# A nanobody against the exposed strands of a DUF6916 protein

An exposed β-strand poses a double problem of recognition. Its backbone offers hydrogen bonds only to a partner in the proper alignment, while the side chains around it demand a match in shape and polarity. The site considered here, on a DUF6916 domain-containing protein from the Telluria group, combines such strands with hydrophobic surface and acidic loop residues. The binder is a nanobody (VHH) of 123 residues. Every structure and every verdict on binding here comes from computation, not from experiment.

Target sequence: MSTVVSYFQARLGAEFLIAGSALSLVLTEVQPTANPCAFALTFQGPATPELEQQTIILERNGDDAIAIFIVPAGCNSAGMLYHAVFNN

Starting nanobody: ELQLVESGGGLVQAGGSLTVSCAASGFTSRIEVMGWSRQAPGKERELVAAILRNGVTYYADTVKGRFTISRDNAKNTLYLQMNSLKPEDTAMYYCAARTNPQIFTLRSDYDYWGQGTQVTVSG

Predicted complex (target, then binder):
């Protein structure tokens, strides 16, 4: 992929499977952070299970598998939100 | 610096088994993920298997059920046990490691690579 940020920007609203599970996350935001070299992703997950912060592997047909460290970031009516931060 | 040295490659008959090893030295406590990739002549390097610090493993579809990745943290050694080998598995096998915890692709975004060990499957 050309850059990590451009990969995810192209996939706003896309569903990513968590490898080794039946769970999926939906990418809802790609935004800059206070660190100008870093970007944040927001993923919408289901209300249950609530995932602790951890490294997961995301899968999407046709795409390379991606390791990502997620942190719980609150919840909404659809379920749990998670953030992941990366340098570009 | 982190250094990776593969060993254990060789010639094996189709249907046979082989284990390749990767000895890691240097700043090994910082390793977040290790993996095996392979490259056959004229083809792009492809992910074979990866193992995360927390023990989670991932396998390419082409090797699921036949290959097993494992890591001995006390010896800082990564292993790939390859069973039911096919001629299509013939490739240079590369050990790789990543020390940065950020988002990365398991195929290509490693900070450190070994020089490779050749596996040749005949028949």
């Amino acid at each position: 992929m050309s850059t990590v940020v451009s990969y995810f920007q192209a996939r706003l609203g896309a569903e990513f499977l968590i490898a080794g599970s039946a769970l999926s996350l939906v990418l809802t935001e790609v935004q800059p952070t206070a660190n100008p070299c870093a970007f944040a992703l927001t993923f919408q997950g289901p209300a249950t299970p609530e995932l602790e912060q951890q490294t997961i592997i995301l899968e999407r047909n046709g795409d390379d598998a991606i390791a990502i460290f997620i942190v719980p970031a609150g919840c909404n009516s659809a379920g749990m939100l998670y953030h992941a931060v990366f340098n570009n | 610096e982190l250094q990776l040295v593969e060993s254990g490659g060789g010639l094996v008959q189709a249907g046979g088994s082989l284990t390749v090893s990767c000895a890691a030295s240097g700043f090994t406590s910082r390793i977040e993920v290790m993996g095996w990739s392979r490259q056959a002549p004229g083809k792009e390097r492809e992910l074979v298997a990866a193992i995360l610090r927390n023990g989670v493993t991932y396998y390419a579809d082409t090797v699921k059920g036949r290959f097993t990745i494992s890591r001995d943290n006390a010896k800082n050694t990564l292993y790939l046990q390859m069973n039911s080998l096919k001629p299509e598995d013939t490739a240079m096998y590369y050990c790789a490691a990543r020390t940065n915890p950020q988002i990365f692709t398991l195929r290509s975004d490693y900070d450190y690579w070994g020089q490779g060990t050749q596996v040749t499957v005949s028949g």

Residues are numbered sequentially along each chain, not by an antibody scheme. Of the nanobody's three binding loops, CDR2 and CDR3 form the starting interface. CDR2 lies over the target strand bearing Thr55, Ile57 and Glu59. CDR3 pairs its backbone with target Ala65 and Ala67, sets Ile103 against a hydrophobic cluster, and uses Arg107 to form a salt bridge with target Asp64.

## Round 1: Tyr58Arg, Ile103Leu and Leu106Met

Tyr58Arg in CDR2, together with Ile103Leu and Leu106Met in CDR3, greatly reduces predicted binding. In the starting design, Tyr58 covers target Ile57 and Ala65 and hydrogen-bonds to target Glu59. Binder Ile103 meets the target's Val4, Phe8, Ile66, Ile68 and Phe86, while Leu106 rests against target Ile57 and Ala65. The variant cannot be placed reliably, so the loss cannot be traced to any one substitution. The starting design stays.

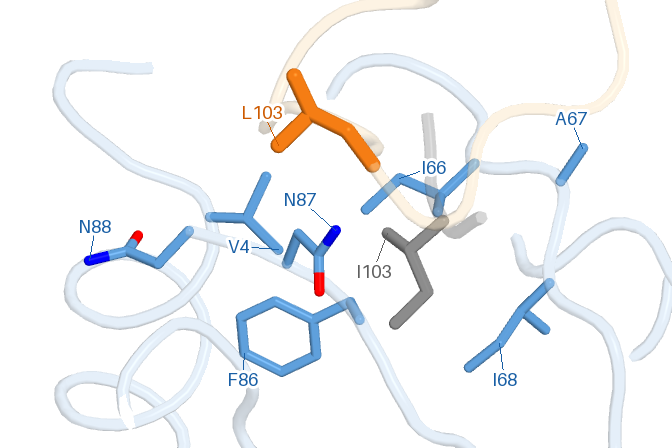
Ile103Leu, with the variant laid onto the earlier pose, shows the old side chain in gray, the new one in orange, and target residues including Val4, Ile68 and Phe86 in blue. Each close-up shows one of several predicted models, with close polar atoms joined by dashes; the text goes by what most predictions agree on, which may be fewer bonds.

## Round 2: Tyr58Phe, Ile103Thr and Asp109Leu

The combination of Tyr58Phe, Ile103Thr and Asp109Leu is computed to be strongly unfavorable. Phenylalanine lacks the hydroxyl that tyrosine can offer target Glu59, and threonine brings a polar group to the hydrophobic cluster. Asp109, in CDR3, has no lasting contact to lose. The first two substitutions are plausible causes, but no dependable bound structure emerges to test that inference, and all three are discarded.

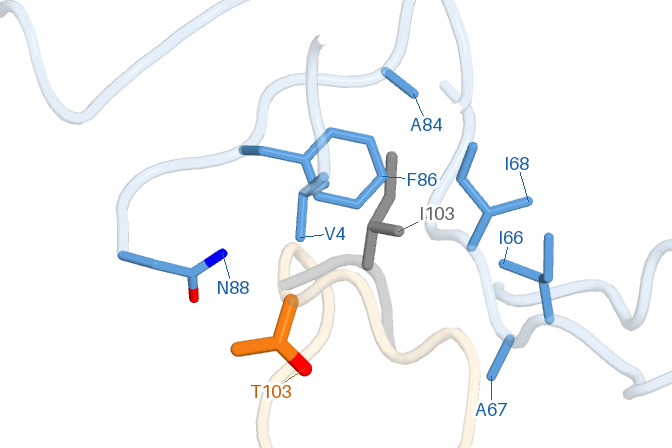
Ile103Thr is shown with target residues including Val4, Ile66, Ile68 and Phe86.

## Round 3: Leu52Thr

With Leu52Thr in CDR2, predicted binding is greatly improved. Threonine touches target Thr55 and Ile57, just as leucine does, and the gains appear nearby. Binder Glu32 in CDR1 now hydrogen-bonds to target Thr55, and binder Val56 meets target Ile57. The smaller side chain may let both loops settle closer to the strand. This variant becomes the best design so far.

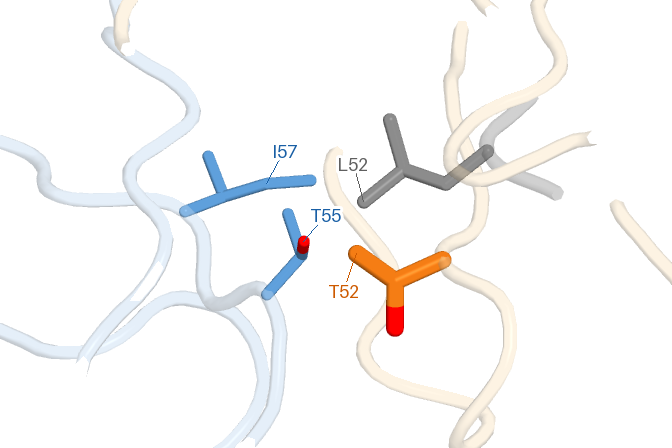
Leu52Thr is shown beside target Thr55 and Ile57.

## Round 4: Pro101Leu

Pro101Leu in CDR3 leaves predicted binding essentially unchanged. Proline and leucine both lie against target Phe69, and either aliphatic side chain seems an adequate partner for that ring. Proline is retained.

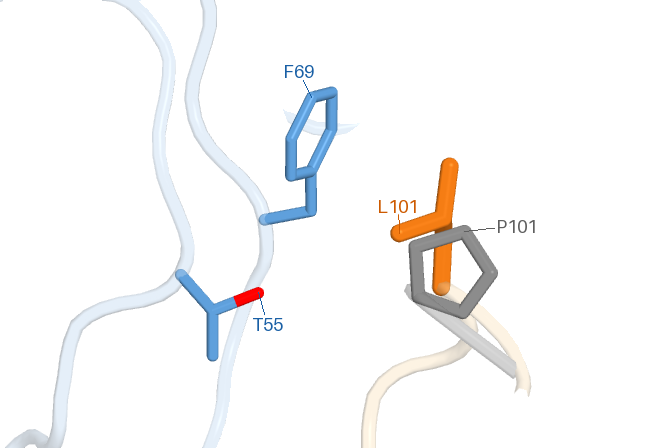
Pro101Leu is shown with target Thr55 and Phe69.

## Round 5: Arg30Ser

Arg30Ser in CDR1 is computed to be about neutral. Neither residue makes a persistent contact with the target, which probably explains why removing the positive charge matters so little. The substitution is not kept.

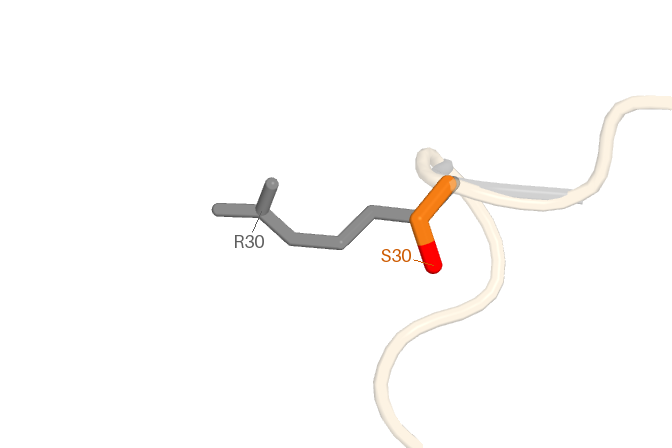
Arg30Ser is shown with no target residue near enough to be drawn.

## Round 6: Thr52Asp, Thr57Lys and Phe104Tyr

When Thr52Asp and Thr57Lys in CDR2 accompany Phe104Tyr in CDR3, predicted binding is sharply reduced. Beforehand, binder Thr52 sits against target Thr55 and Ile57, binder Thr57 grazes target Ala19 and Gly20, and Phe104 both touches target Ala67 and pairs with its backbone. The variant has no trustworthy pose. Burying a carboxylate beside target Ile57 could be costly, but the lysine or the added hydroxyl may also contribute. None is carried forward.

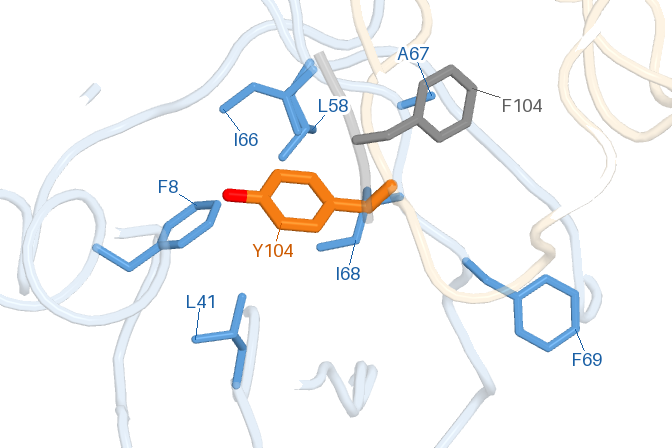
Phe104Tyr is shown with the variant laid onto the earlier pose, near target residues including Ile66, Ala67, Ile68 and Phe69.

## Round 7: Ile103Leu

Made alone, Ile103Leu leaves predicted binding about the same. In the best design so far, isoleucine contacts target Val4, Phe8, Ile68 and Phe86. Leucine trades target Val4 for Ile66 and keeps the rest, so the cluster appears to accept either isomer. This points toward Tyr58Arg or Leu106Met as the liability in round 1, although that variant also differs at position 52. Isoleucine stays.

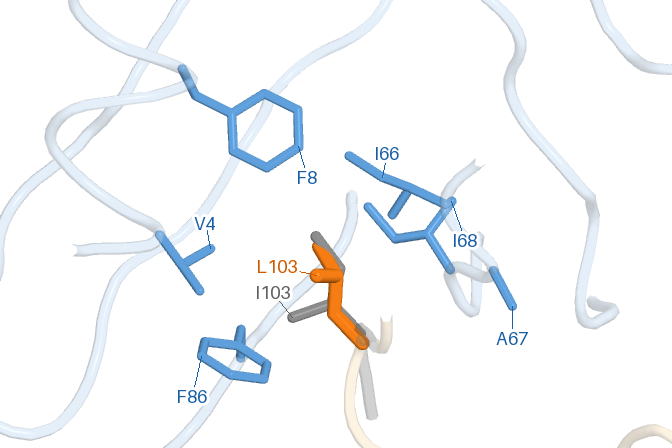
Ile103Leu is shown among target Val4, Phe8, Ile66, Ala67, Ile68 and Phe86.

## Round 8: Val56Ile

Val56Ile in CDR2 is computed to be favorable. Valine already touches target Ala19 and Ile57, and isoleucine preserves these contacts while reaching the target's own Ile56. The extra carbon probably buries more nonpolar surface without giving up the β-branched shape. The substitution joins Thr52 in the best design so far.

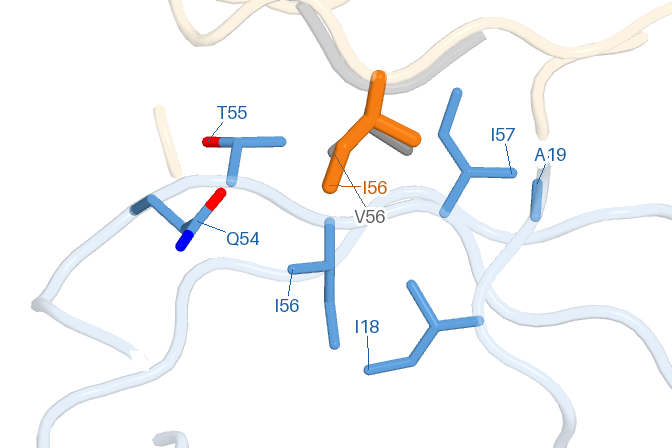
Val56Ile is shown with target residues including Ala19, Ile56 and Ile57.

## Round 9: Val33Pro, Tyr58Pro and Pro101Leu

Val33Pro, Tyr58Pro and Pro101Leu together reduce predicted binding by a wide margin. Val33 in CDR1 only brushes target Thr55 and Ala67, whereas binder Tyr58 spreads across target Ala19, Ile57, Glu59 and Ala65. No reliable complex is obtained for the variant. Because Pro101Leu alone is neutral in round 4, suspicion falls on the new prolines, which remove backbone NH groups and, at position 58, a broad aromatic surface. The set is dropped.

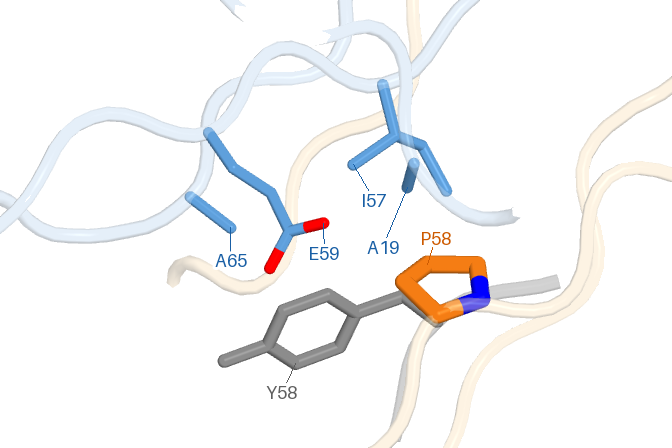
Tyr58Pro is shown with the variant laid onto the earlier pose, beside target Ala19, Ile57, Glu59 and Ala65.

## Round 10: Thr52Ile

Thr52Ile is computed to be strongly unfavorable. Isoleucine still meets target Thr55 and Ile57, but its neighbors lose their hold. Binder Glu32 gives up its hydrogen bond to target Thr55, binder Asn54 leaves target Gln54, and binder Ile56 leaves target Ala19.

Isoleucine is β-branched like threonine, so branching alone cannot explain the preference. Since leucine also fares much worse, threonine's small size, perhaps aided by its hydroxyl, is the likelier advantage. Thr52 is retained.

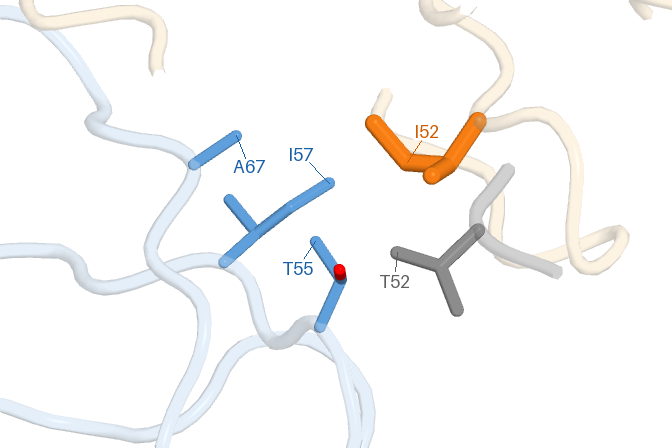
Thr52Ile is shown against target Thr55, Ile57 and Ala67.

## Round 11: Val33Leu, Thr52Leu and Ile103Thr

With Val33Leu, Thr52Leu and Ile103Thr, predicted binding is greatly reduced. The set enlarges a residue that skims target Thr55 and Ala67, reverses the substitution of round 3, and makes position 103 smaller and more polar. The new contacts are unknown because the variant's placement is uncertain. Leucine at 52 could account for much of the loss, so this round does not establish the effect of Thr103. The best design so far stands.

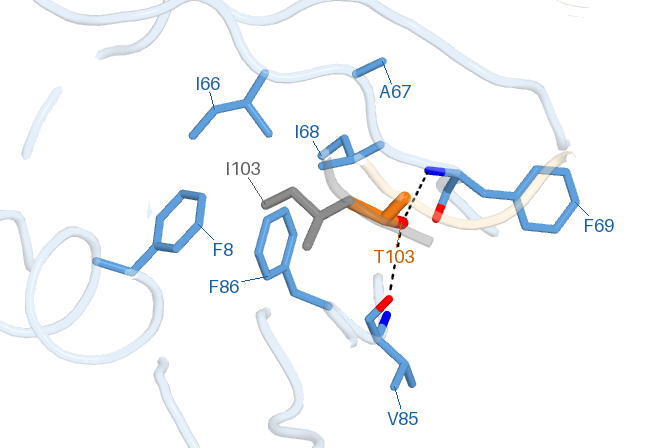
Ile103Thr is shown with target residues including Phe8, Ile66, Ile68 and Phe86.

## Round 12: Glu32Asn, Ala50Met and Thr105Gly

Glu32Asn, Ala50Met and Thr105Gly, one in each binding loop, are computed to be highly unfavorable as a group. The shorter Asn32 loses glutamate's hydrogen bond to target Thr55. Met50 makes fuller contact with target Ile57 than alanine does, and Gly105, like threonine, only skims the target around Ala65 and Ile66.

CDR3 gains hydrogen bonds to the backbone of target Ala67, Phe69 and Val85. However, binder Asn54, Ile56 and Ile103 part from target Gln54, Ala19 and Phe8, respectively. The added bonds apparently do not repay these losses. No single substitution can be blamed, and none is kept.

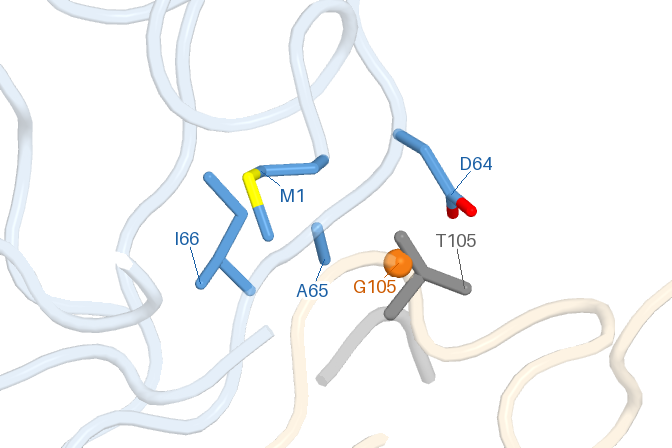
Thr105Gly is shown near target Met1, Asp64, Ala65 and Ile66.

## Round 13: Ile103Phe

After Ile103Phe, predicted binding is roughly unchanged. The ring keeps contact with target Val4 and Phe86 but not with target Phe8 or Ile68. Its larger surface may compensate for those losses. Together with round 7, this suggests that the cluster tolerates several hydrophobic shapes. Isoleucine remains in place.

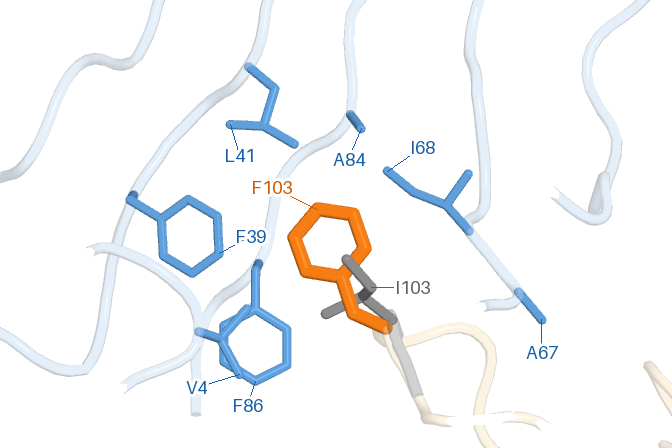
Ile103Phe is shown with target residues including Val4, Ile68 and Phe86.

## Round 14: Arg98Asn, Phe104Met and Thr105Val

The CDR3 substitutions Arg98Asn, Phe104Met and Thr105Val together improve predicted binding. Position 98 has no regular contact with the target before or after. Met104 preserves both the packing and the backbone hydrogen bond with target Ala67, so neither requires an aromatic ring. Val105 rests against target Asp64, whereas threonine only grazes target Ala65 and Ile66.

Nearby, binder Pro101 loses contact with target Phe69, while binder Gln102 gains a backbone hydrogen bond to that residue. The loop may be pairing more fully with the target strand, although the credit cannot be divided among the substitutions. All three enter the best design so far.

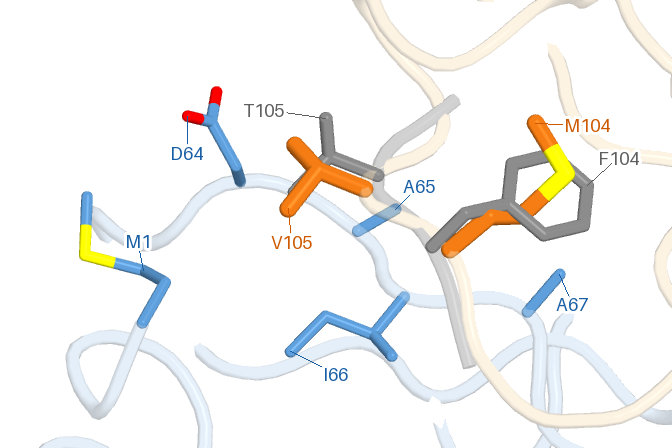
Phe104Met and Thr105Val are shown with target Met1, Asp64, Ala65, Ile66 and Ala67.

## Round 15: Thr99Leu

Thr99Leu in CDR3 has no appreciable effect on predicted binding. Neither side chain engages the target consistently. Binder Glu32 gains some packing against target Thr55, but without evident benefit, and threonine is retained.

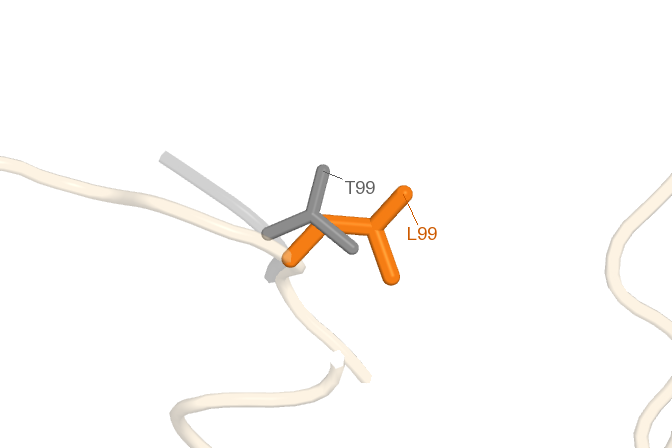
Thr99Leu is shown with no target residue within drawing distance.

## Round 16: Gln102Leu

Gln102Leu in CDR3 is computed to be approximately neutral. The backbone hydrogen bond to target Phe69 survives the change of side chain. Leucine gives up glutamine's hydrogen bond to the backbone of target Asn87 and instead lies against target Phe86. The polar and nonpolar contacts seem to be of similar worth, and glutamine stays.

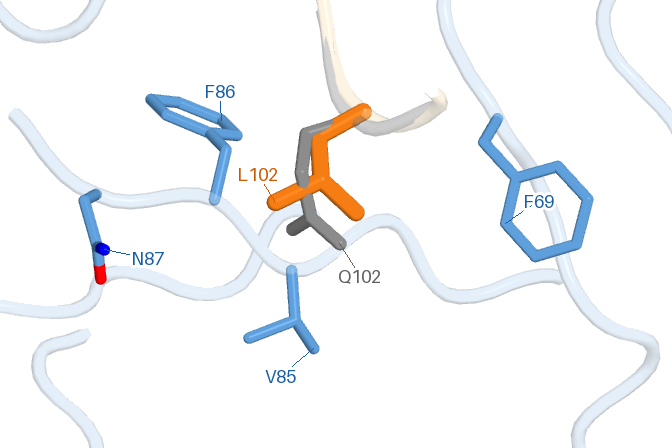
Gln102Leu is shown beside target Phe69, Val85, Phe86 and Asn87.

## Round 17: Ile56Val, Met104Phe and Val105Thr

Restoring the starting residues through Ile56Val, Met104Phe and Val105Thr greatly reduces predicted binding. Binder Val56 makes only glancing contact with target Ala19 and Ile57, and Thr105 no longer rests against target Asp64. Phe104 keeps the contacts with target Ala67, and binder Pro101 returns to target Phe69.

Because the variant still carries Asn98, that residue alone does not appear to sustain the gains of rounds 8 and 14. The separate costs of the reversions remain unresolved, and they are rejected.

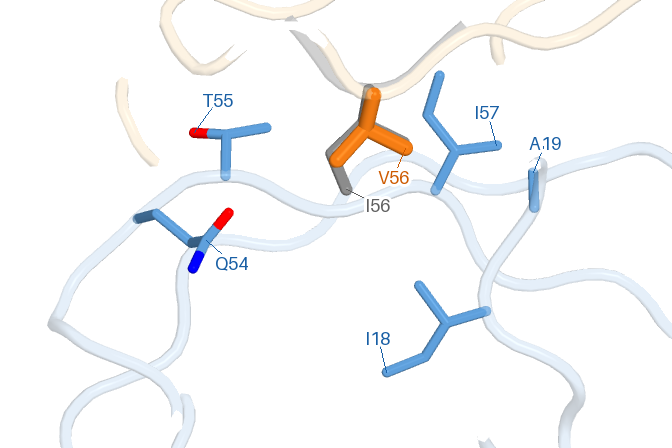
Ile56Val is shown with target Ile18, Ala19, Gln54, Thr55 and Ile57.

## Round 18: Ser108Thr

With Ser108Thr in CDR3, predicted binding is effectively unchanged. Neither residue holds a contact with the target, so the added methyl group presumably has nothing to engage. Serine is kept.

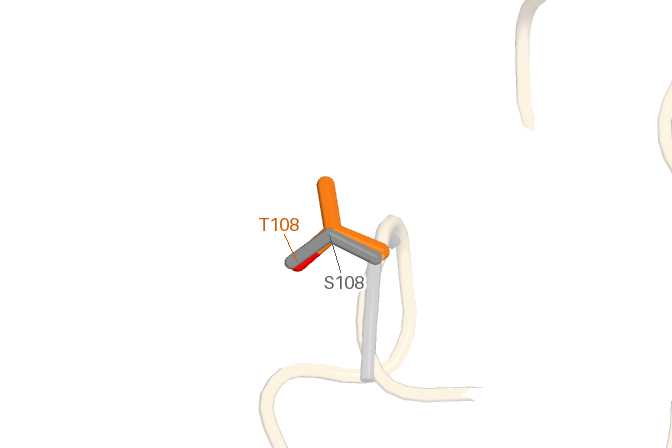
Ser108Thr is shown without target residues, as none lies close enough.

## Round 19: Leu106Ser

Leu106Ser in CDR3 is computed to be strongly unfavorable. Leucine spans target Ile57 and Ala65 while pairing with the backbone of the latter. Serine keeps that pairing and adds hydrogen bonds to target Asp64 and the Ala65 backbone, but it no longer reaches target Ile57.

The interface also rearranges. Binder Thr52 and Pro101 find new contacts, while binder Asn54 loses target Glu52 and Gln54, and Gln102 loses its bond to target Phe69. Serine's new hydrogen bonds probably just replace bonds to water, a poor return for the lost hydrophobic burial. Leucine is retained.

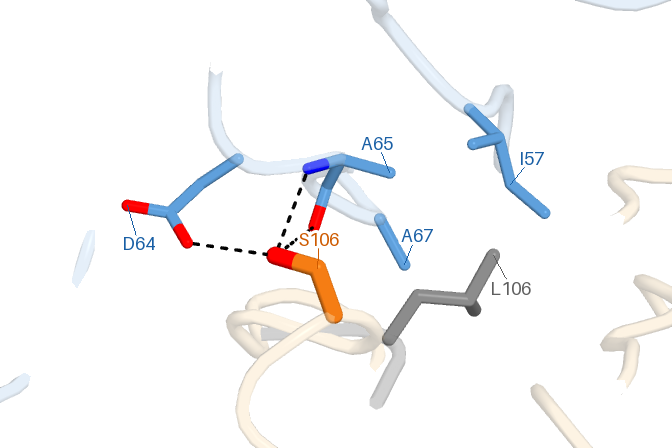
Leu106Ser is shown with target Ile57, Asp64, Ala65 and Ala67.

## The final design

The best design overall is that of round 14, carrying Leu52Thr, Val56Ile, Arg98Asn, Phe104Met and Thr105Val. Its predicted binding is greatly improved over the start, and its interface is modelled with confidence.

Final nanobody: ELQLVESGGGLVQAGGSLTVSCAASGFTSRIEVMGWSRQAPGKERELVAAITRNGITYYADTVKGRFTISRDNAKNTLYLQMNSLKPEDTAMYYCAANTNPQIMVLRSDYDYWGQGTQVTVSG

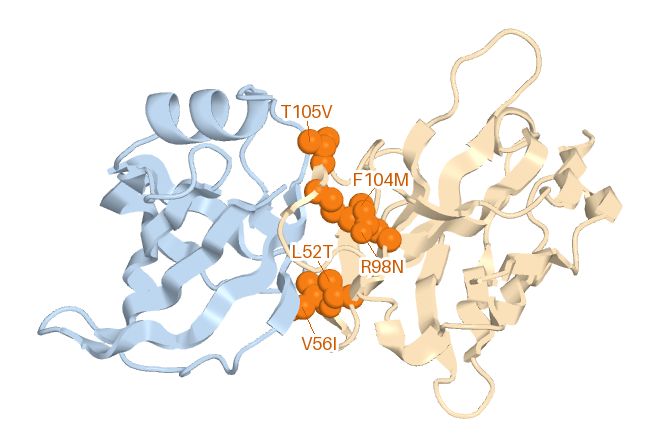
The whole final complex is shown with the target in pale blue, the binder in pale orange, and the side chains that differ from the start as orange spheres.

## What this target wants from a binder

The predictions favor close, largely nonpolar coverage of target Ile57, supplied by binder positions 52, 56, 58 and 106. The clearest preferences are for a compact threonine at 52, isoleucine over valine at 56, and leucine over serine at 106. Tyrosine at 58 is worth preserving for its broad contact, although it is never replaced on its own. Around this patch, binder Glu32, Asn54 and Arg107 provide polar partners for target Thr55, Glu52 and Asp64, respectively.

The predictions also favor a CDR3 whose backbone pairs with target Phe69, Ala67 and Ala65 through positions 102, 104 and 106. Position 103 suits a sizable hydrophobic side chain directed toward target Phe86, with isoleucine, leucine and phenylalanine serving about equally. Binder Met104 and Val105 are favored as part of a set that includes Asn98.

The substitutions most clearly disfavored are leucine or isoleucine at 52 and serine at 106. New prolines in CDR1 or CDR2, new charges in CDR2 and threonine at 103 are also suspect, though only from combined substitutions. Single changes away from the interface, at 30, 99 and 108, bring no predicted gain, and extra hydrogen bonds do not rescue the designs that give up hydrophobic fit.